# A Greasy Groove with Polar Edges: Designing a Minibinder for EutS

The surface of EutS considered here poses a mixed chemical problem. Its strands present oily side chains such as I22, I41, I43 and V78, with the aromatic ring of F69 close by. Threaded among them are threonines, serines, a histidine and charged residues: K32, D71, E107 and K110. A binder has to deal with oily, polar and charged neighbors all at once.

The target is EutS, a bacterial microcompartment shell protein. The binder is a 76-residue minibinder made of three helices. Everything said here about structure or binding comes from computed models, and none of it has been measured in a laboratory.

Target sequence: MNKERIIQEFVPGKQVTLAHLIAHPGEELAKKIGVPDAGAIGIMTLTPGETAMIAGDLAMKAADVHIGFLDRFSGALVIYGTVGAVEEALLQTVSGLGRLLNFTLCELTKS

Starting binder sequence: SEESAEAVFLILLESGNPEPITIFLKEVKEIIKKEGLSSEEYLRAFRRVYEEAVRENGGNEFKDEALKALEEILSS

Here is the predicted structure of the unmutated complex.
Amino acid sequence: MNKERIIQEFVPGKQVTLAHLIAHPGEELAKKIGVPDAGAIGIMTLTPGETAMIAGDLAMKAADVHIGFLDRFSGALVIYGTVGAVEEALLQTVSGLGRLLNFTLCELTKS
Amino acid sequence: SEESAEAVFLILLESGNPEPITIFLKEVKEIIKKEGLSSEEYLRAFRRVYEEAVRENGGNEFKDEALKALEEILSS
């Protein structure tokens, strides 16, 4: 059964569009988020954009990570911490959005 | 803010995934229109981010596609 199609017909636009982990980010990116020594940076992009606040709360409760920034403009949440912490936070947040708010999910990618 | 959007664009540019960058740019365009912001200013900012990313880490097919999407979405 295609549960995603049913949800799209009644509550359109609830989805995680990206979940991505960057191990040992380059200098330019680390500078833009103010964390030059971070082991990893994680990003999620979400629709609707205000979901970024909920995702940030879920991420911080799931693992020892810090918010780099939250942006309702883009629907973005950027977190940082150790590679393991960021990975755990991203996985738990994606899972939580799916279970608690019925979001369409995406796979975690890494670089 | 423009600075936050630049960071997101850079992350997406280096991710190698073309679909999220298109979605992101369309969302930025809608917010620019809704808030009465300058699409030309954002286009110039993102173009600068692209140029710095290519200079620092090299170009590739995804970055070429991203630049094309940037020009198509924000200059129209």

Each trial alters the incumbent, the best design so far, and is compared with it.

## Helix 2 at T17 and S74, helix 1 at I22

Trial 1 makes two replacements, S15A near the end of helix 1 and E27H in the middle of helix 2. The starting design has no dependable predicted placement on the target, so neither old residue can be assigned a contact.

It is S15A with E27H that is being evaluated, and the resulting binder is predicted to be a far tighter binder of the target than the incumbent. It is carried forward. In the new model, A15 sits against the target's I22. The H27 side chain hydrogen-bonds to the target's T17 and to the backbone of S74, and also packs against T45 and L46. Histidine has both a ring and polar nitrogens, which plausibly suits this mixed patch better than a charged glutamate. The trial alone cannot divide the gain between the two replacements.

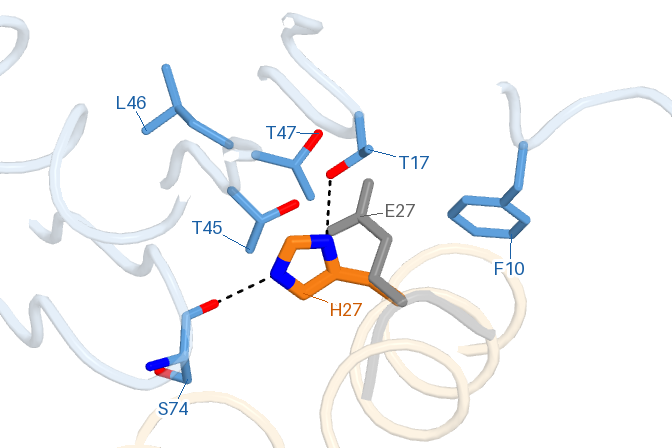
Close-up of E27H, with the old side chain gray, the new one orange and target residues F10, T17, T45, L46, T47 and S74 blue; the old binder is laid onto the new pose. Only one of the repeated predictions is pictured each time, with dashes for its possible hydrogen bonds; only those that persist from model to model count as bonds in the text.

Trial 2 tests A15S, which puts back the serine that the starting design had. The incumbent's A15 rests on the target's I22.

After A15S, the binder is predicted to bind more tightly, and it becomes the incumbent. S15 rests on I22 just as alanine did, so the contacts don't explain the gain. The trial does settle an earlier question: the incumbent now differs from the starting design only by E27H, so the large predicted gain over that design can be credited to the histidine.

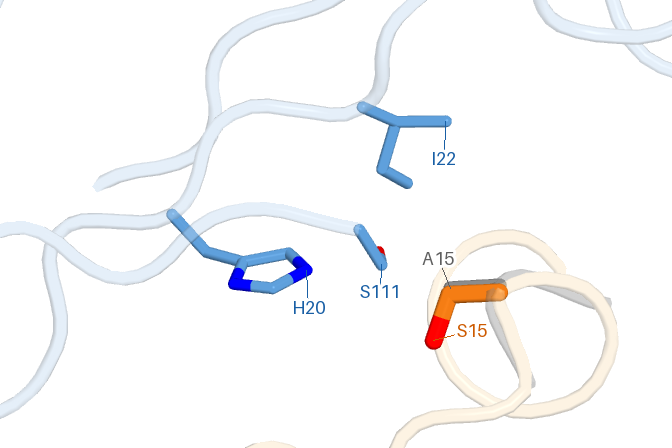
Close-up of A15S, with target residues H20, I22 and S111.

## Around K32, S74 and T45

Trial 3 is L10Y, in helix 1. L10 lies against the target's L29 and the chain of K32.

L10Y is predicted to disfavor complex formation, so the incumbent stays. Y10 covers the same two target residues. Elsewhere, the binder's I11 picks up L29 and the backbone of S15 hydrogen-bonds to the target's S111, but the salt bridge between the binder's E56 and the target's K32 disappears. The larger tyrosine may fit less easily beside K32, and losing an attraction between opposite charges is consistent with the weaker predicted result.

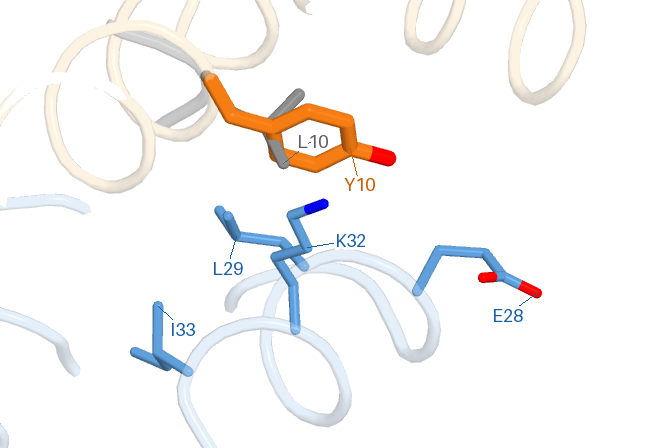
Close-up of L10Y, with target residues E28, L29, K32 and I33.

Trial 4 is H27N. The histidine hydrogen-bonds to the target's T17 and to the backbone of S74, and packs against T17, T45 and L46.

H27N is predicted to make the binder, relative to the incumbent, a far looser binder, and it is set aside. N27 keeps only a marginal contact with S74, and the whole binder shifts. The S1 backbone loses its hydrogen bond to the target's D71, I11 loses I33, and L12 loses I43. Asparagine is polar but smaller and has no ring, so polarity by itself seems not to be enough here.

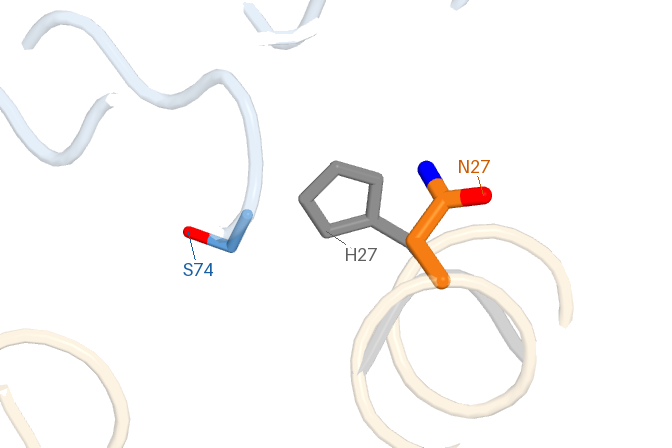
Close-up of H27N, with target residue S74 and the old binder laid onto the new pose.

Trial 5 pairs F24H with K34Q, both in helix 2. F24 packs against the target's T45, while K34 has no lasting contact.

According to the prediction, the F24H and K34Q variant binds the target worse than the incumbent, which is kept. H24 only grazes T45, and Q34 has a faint contact with the target's P12. Swapping an oily ring for a more polar one could weaken the cover over T45, but the two replacements were not tested apart.

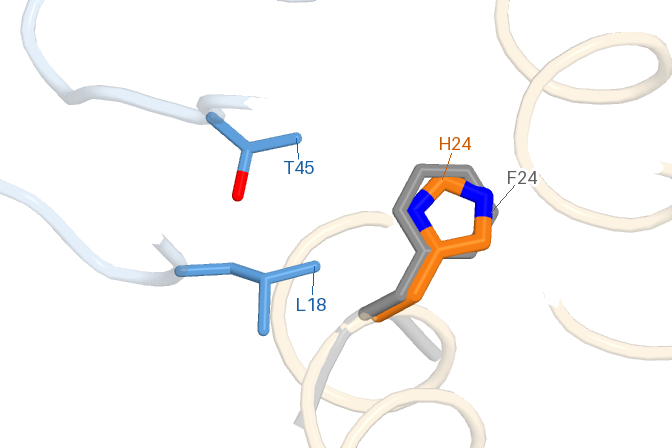
Close-up of F24H, with target residues L18 and T45.

## F69 and D71 at one end, L18 and E107 at the other

Trial 6 makes three replacements: S4E and A7M in helix 1, and I23R in helix 2. S4 packs against the target's F69 and D71, A7 against F69, and I23 against L18.

It is S4E, A7M and I23R together that are being evaluated, and the resulting binder is predicted to be a tighter binder of the target than the incumbent. It is carried forward. E4 still lies on F69 and D71, though its negative charge is now near that of D71. M7 reaches I33 as well as F69. R23 stays on L18, and its side chain adds a hydrogen bond to the backbone of E107. The longer side chains at 7 and 23 plausibly help by reaching more of the target, but the trial cannot rank the three.

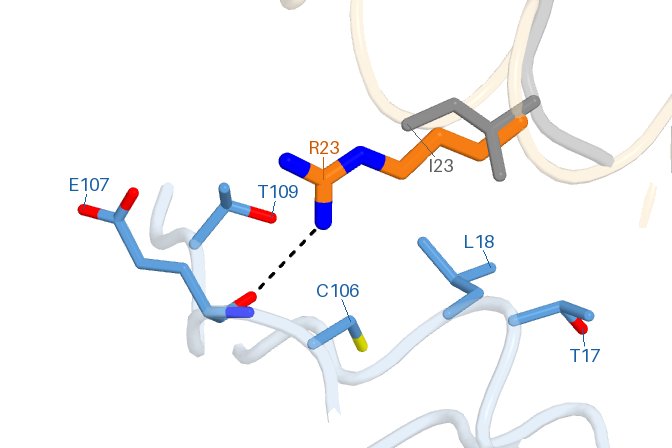
Close-up of I23R, with target residues T17, L18, C106, E107 and T109.

Trial 7 combines E4Q, R23M and H27L. Before the change, E4 lies on F69 and near the like charge of D71, R23 holds L18 and the backbone of E107, and H27 makes its hydrogen bonds to T17 and the S74 backbone while packing on T17, T45 and L46.

After E4Q, R23M and H27L, the binder is predicted to bind far more loosely, and the incumbent stays. The model no longer gives a trustworthy placement, so none of the new residues has a contact to report. Leucine cannot form the hydrogen bonds that histidine made, which may matter, but the three effects remain tangled.

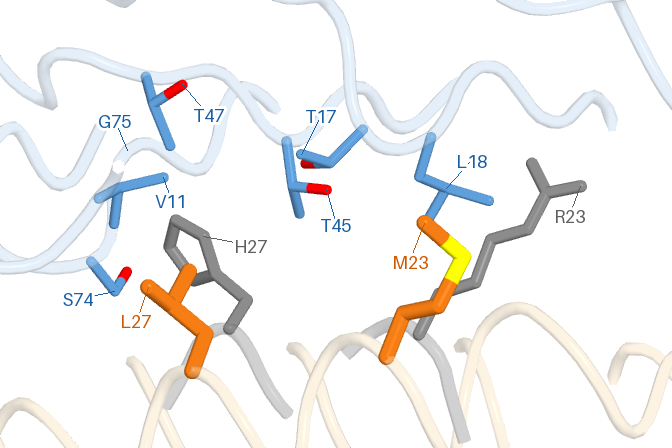
Close-up of H27L and R23M, with target residues V11, T17, L18, T45, T47, S74 and G75.

## The start of helix 2, from H20 to L18

Trial 8 is P20A, near the start of helix 2. P20 packs against the target's own residue 20, H20.

P20A is predicted to favor complex formation, and the variant becomes the incumbent. A20 packs against H20 too, so the listed contacts offer no explanation for the improvement.

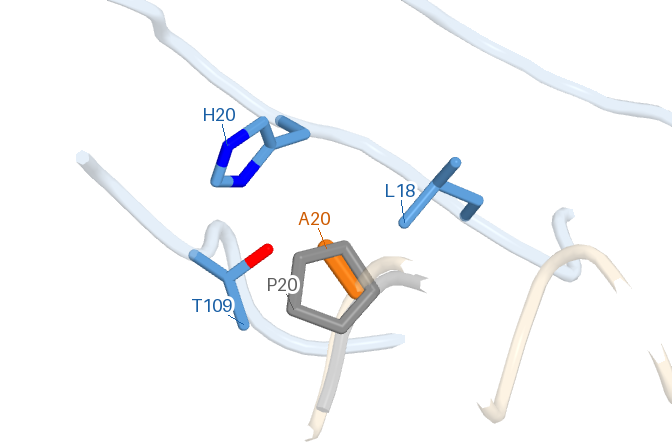
Close-up of P20A, with target residues L18, H20 and T109.

Trial 9 pairs R23Y with N57Q, the latter in helix 3. R23 lies on the target's L18 and its side chain hydrogen-bonds to the backbone of E107; N57 has no lasting contact.

R23Y with N57Q is predicted to make the binder, relative to the incumbent, a far looser binder, so it is not kept. Y23 only brushes T17, and Q57 still has no contact. The binder's N17 loses its hydrogen bond to the backbone of the target's K110, and E56 comes near the like charge of E28. L10 gains L29 and L12 gains L18, apparently too little to compensate. Tyrosine's bulky ring may simply suit this spot poorly.

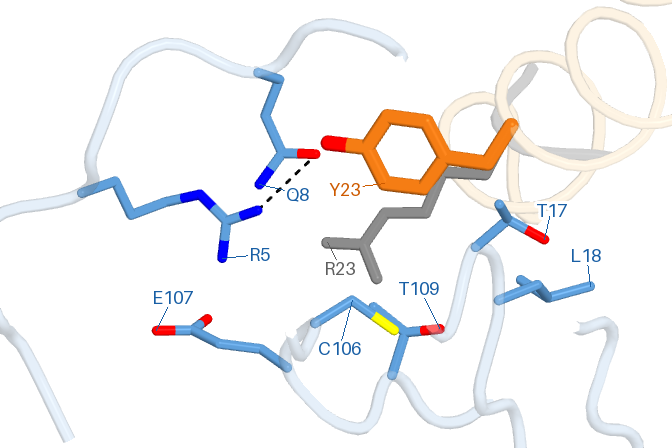
Close-up of R23Y, with target residues R5, Q8, T17, L18, C106, E107 and T109.

## Helix 2's far end, and L29

Trial 10 is K34R, toward the end of helix 2, where K34 has no lasting contact.

According to the prediction, the K34R variant binds the target about the same as the incumbent, which stays. R34 makes faint contact with the target's P12 and T47, and the binder's I31 gains S74. The positive charge is unchanged, and such light contacts may add little.

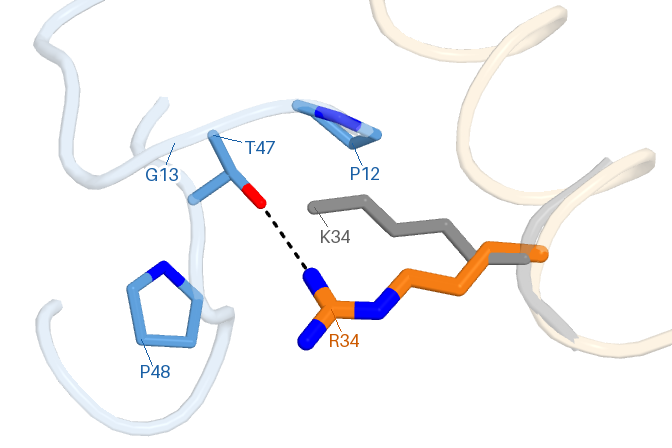
Close-up of K34R, with target residues P12, G13, T47 and P48.

Trial 11 pairs E14V in helix 1 with R23P in helix 2. E14 packs against the target's L29; R23 holds L18 and the E107 backbone.

It is E14V with R23P that is being evaluated, and the resulting binder is predicted to be about as tight a binder of the target as the incumbent, which is retained. V14 still covers L29, while P23 has only light contact with T17 and L18. The binder's N17 exchanges H20 for S111. An oily valine on L29 might offset the lost hydrogen bond at 23, but the pair leaves that open.

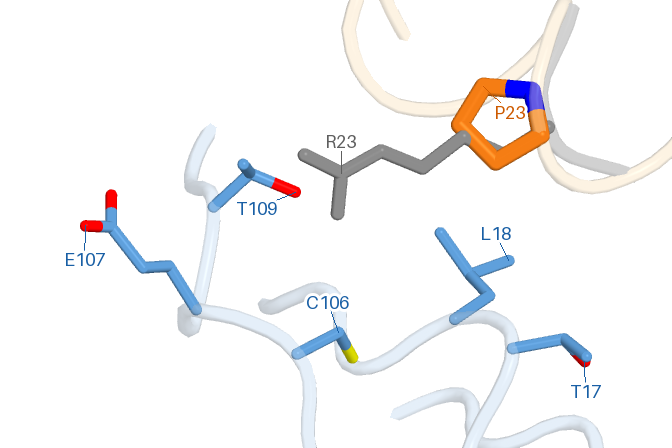
Close-up of R23P, with target residues T17, L18, C106, E107 and T109.

Trial 12 is K33R, also in helix 2, at a position with no lasting contact.

After K33R, the binder is predicted to bind about as before, and the incumbent stays. R33 has no lasting contact either, and the charge is the same, so little change is unsurprising.

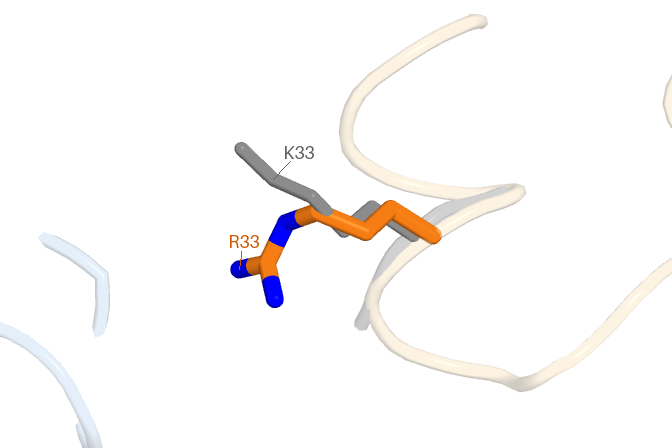
Close-up of K33R, where no target residue is close enough to be drawn.

## K32, H20 and F73

Trial 13 combines L10R, A20P and I32L. In the incumbent, L10 packs against the target's K32, A20 against H20, and I32 has no lasting contact.

L10R, A20P and I32L together are predicted to disfavor complex formation, so the incumbent is kept. R10 still lies along K32, but now brings a second positive charge close to it. P20 rests on H20, L32 gains F73, and the binder's N17 loses its hydrogen bond to the K110 backbone. Repulsion between R10 and K32 is a reasonable suspect, though the set was not separated.

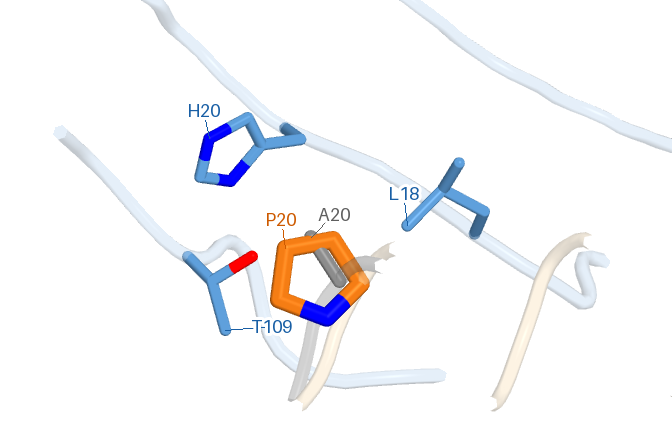
Close-up of A20P, with target residues L18, H20 and T109.

## T17 and S74 again, then I33 and F69

Trial 14 is H27I. The histidine hydrogen-bonds to T17 and the backbone of S74, and packs against T17, T45 and L46.

H27I is predicted to make the binder, relative to the incumbent, a far looser binder, and it is dropped. No reliable placement remains, so I27 has no contact to describe. Isoleucine is oily but cannot hydrogen-bond through its side chain, which suggests that grease alone does not satisfy this patch.

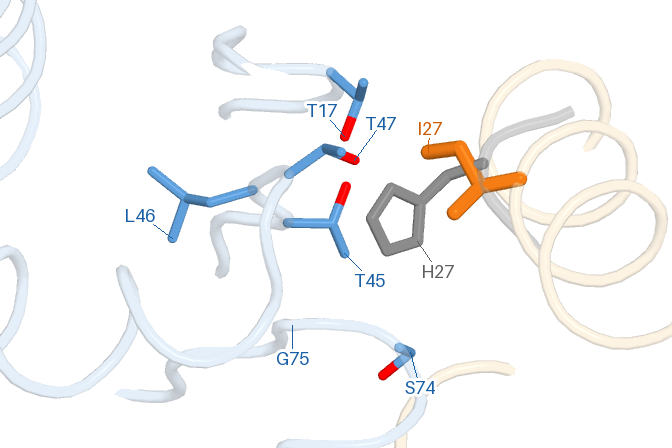
Close-up of H27I, with target residues T17, T45, L46, T47, S74 and G75.

Trial 15 is M7Q, in helix 1. M7 packs against the target's I33 and F69.

According to the prediction, the M7Q variant binds the target about the same as the incumbent, which stays. Q7 keeps F69 and loses I33. Glutamine is similar in size to methionine, which may be why the swap costs so little.

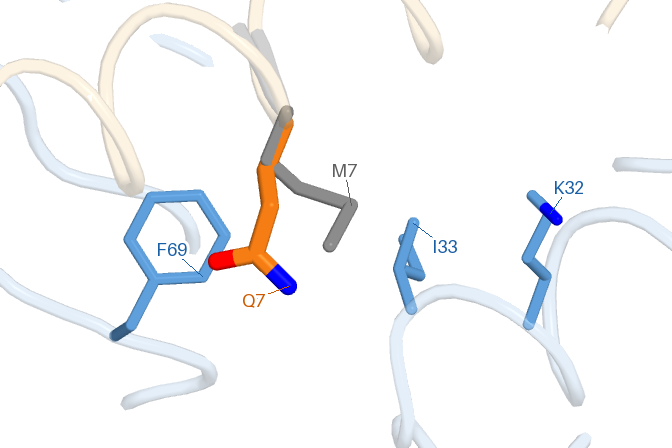
Close-up of M7Q, with target residues K32, I33 and F69.

## The oily floor, from F69 to V78

Trial 16 pairs E4Y with I11M, both in helix 1. E4 packs against F69 and D71, with its charge near that of D71. I11 packs against I33, I43 and F69.

It is E4Y with I11M that is being evaluated, and the resulting binder is predicted to be a tighter binder of the target than the incumbent. It is carried forward. Y4 covers the same two target residues without the negative charge. M11 touches L29, I33, I41, I43, F69 and V78, and the binder's L10 regains L29. Relief from like charges and wider oily contact both fit the gain, but their shares are unknown.

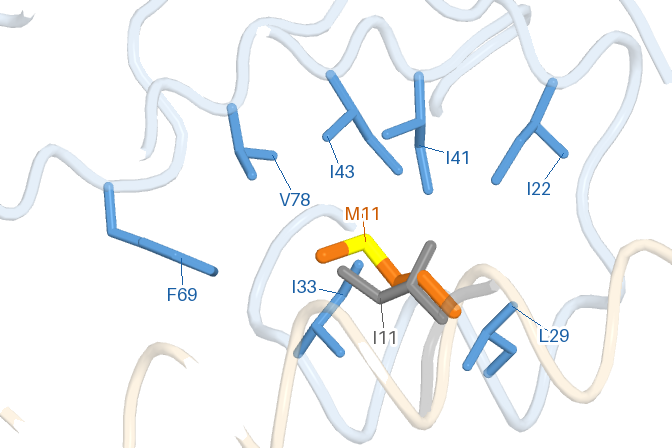
Close-up of I11M, with target residues I22, L29, I33, I41, I43, F69 and V78.

## S111, P48 and E107

Trial 17 pairs S15A with K34T. S15 packs on I22 and hydrogen-bonds to the target's S111 through both its backbone and its side chain. K34 lightly touches P48.

After S15A and K34T, the binder is predicted to bind about as before, and the incumbent stays. A15 keeps I22 and the backbone hydrogen bond, T34 has no lasting contact, and the binder's I31 gains S74. The lost side-chain hydrogen bond may be worth little here, or something in the pair may offset it.

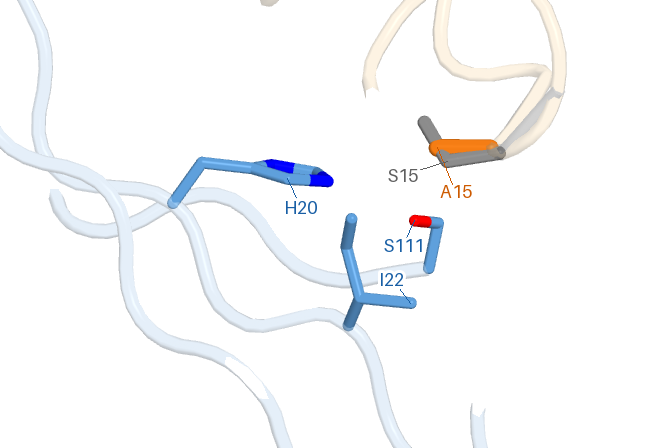
Close-up of S15A, with target residues H20, I22 and S111.

Trial 18 pairs R23I with I31V in helix 2. R23 packs on L18 and hydrogen-bonds to the E107 backbone; I31 lightly touches T47, F73 and S74.

R23I with I31V is predicted to leave complex formation about unaffected, so the incumbent is retained. I23 keeps L18 but loses the hydrogen bond, while V31 packs on S74. The binder's S15 loses its hydrogen bond to S111, N17 loses H20, and E56 nears the like charge of E28. Continued oily cover of L18 may soften these losses.

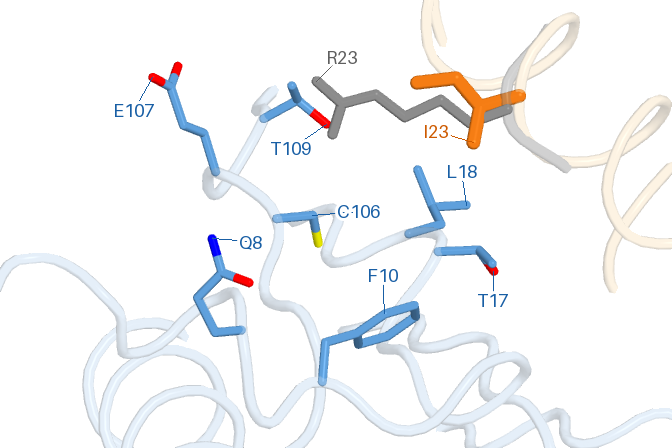
Close-up of R23I, with target residues Q8, F10, T17, L18, C106, E107 and T109.

The overall best is therefore the design from trial 16. It carries S4Y, A7M, I11M, P20A, I23R and E27H relative to the starting binder, and it is predicted to be a far tighter binder than that design.

Final binder sequence: SEEYAEMVFLMLLESGNPEAITRFLKHVKEIIKKEGLSSEEYLRAFRRVYEEAVRENGGNEFKDEALKALEEILSS

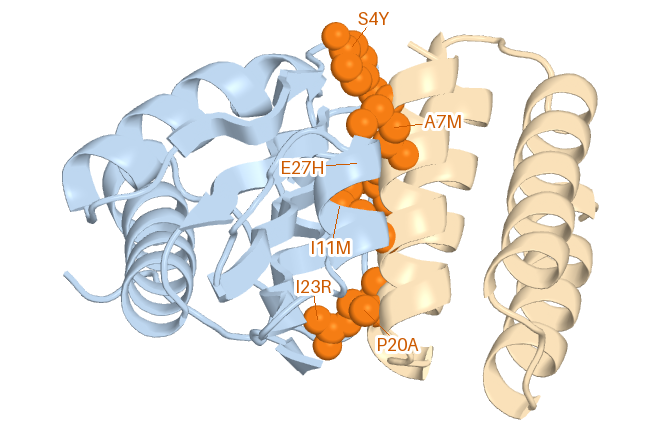
The whole final complex, with the target pale blue, the binder pale orange and the side chains that differ from the start shown as orange spheres.

## What this target wants from a binder

The predictions put most weight on position 27, facing T17, T45, L46 and S74. They favor histidine, which pairs a ring with hydrogen-bonding ability. Asparagine and isoleucine each fare far worse alone, so neither polarity nor oiliness seems sufficient by itself.

Along helix 1, the predictions favor oily side chains over the target's oily floor: leucine at 10 and 12, and probably methionine at 11. Tyrosine at 10 looks unfavorable, and arginine there brings like charge to K32. At 7, methionine and glutamine appear interchangeable. At 4, tyrosine can cover F69 without adding negative charge beside D71, though its benefit was never isolated.

At 15, a small residue suits I22; serine beats alanine in one setting, but not clearly in another. At 20, alanine is favored over proline, for reasons the contacts don't show. At 23, arginine reaches both L18 and the E107 backbone, yet isoleucine and proline hold level in paired trials, so that hydrogen bond looks helpful rather than essential. Tyrosine there is best avoided, with the caution that it too was tested in a pair. Phenylalanine at 24 is the safer choice over T45.

Positions 33 and 34 lie at the margin, and conservative changes there are expected to matter little. Overall, the predictions favor matching the mixed patch with a mixed side chain and covering the oily floor generously. More tentatively, they favor keeping positive charge away from K32 and negative charge away from D71.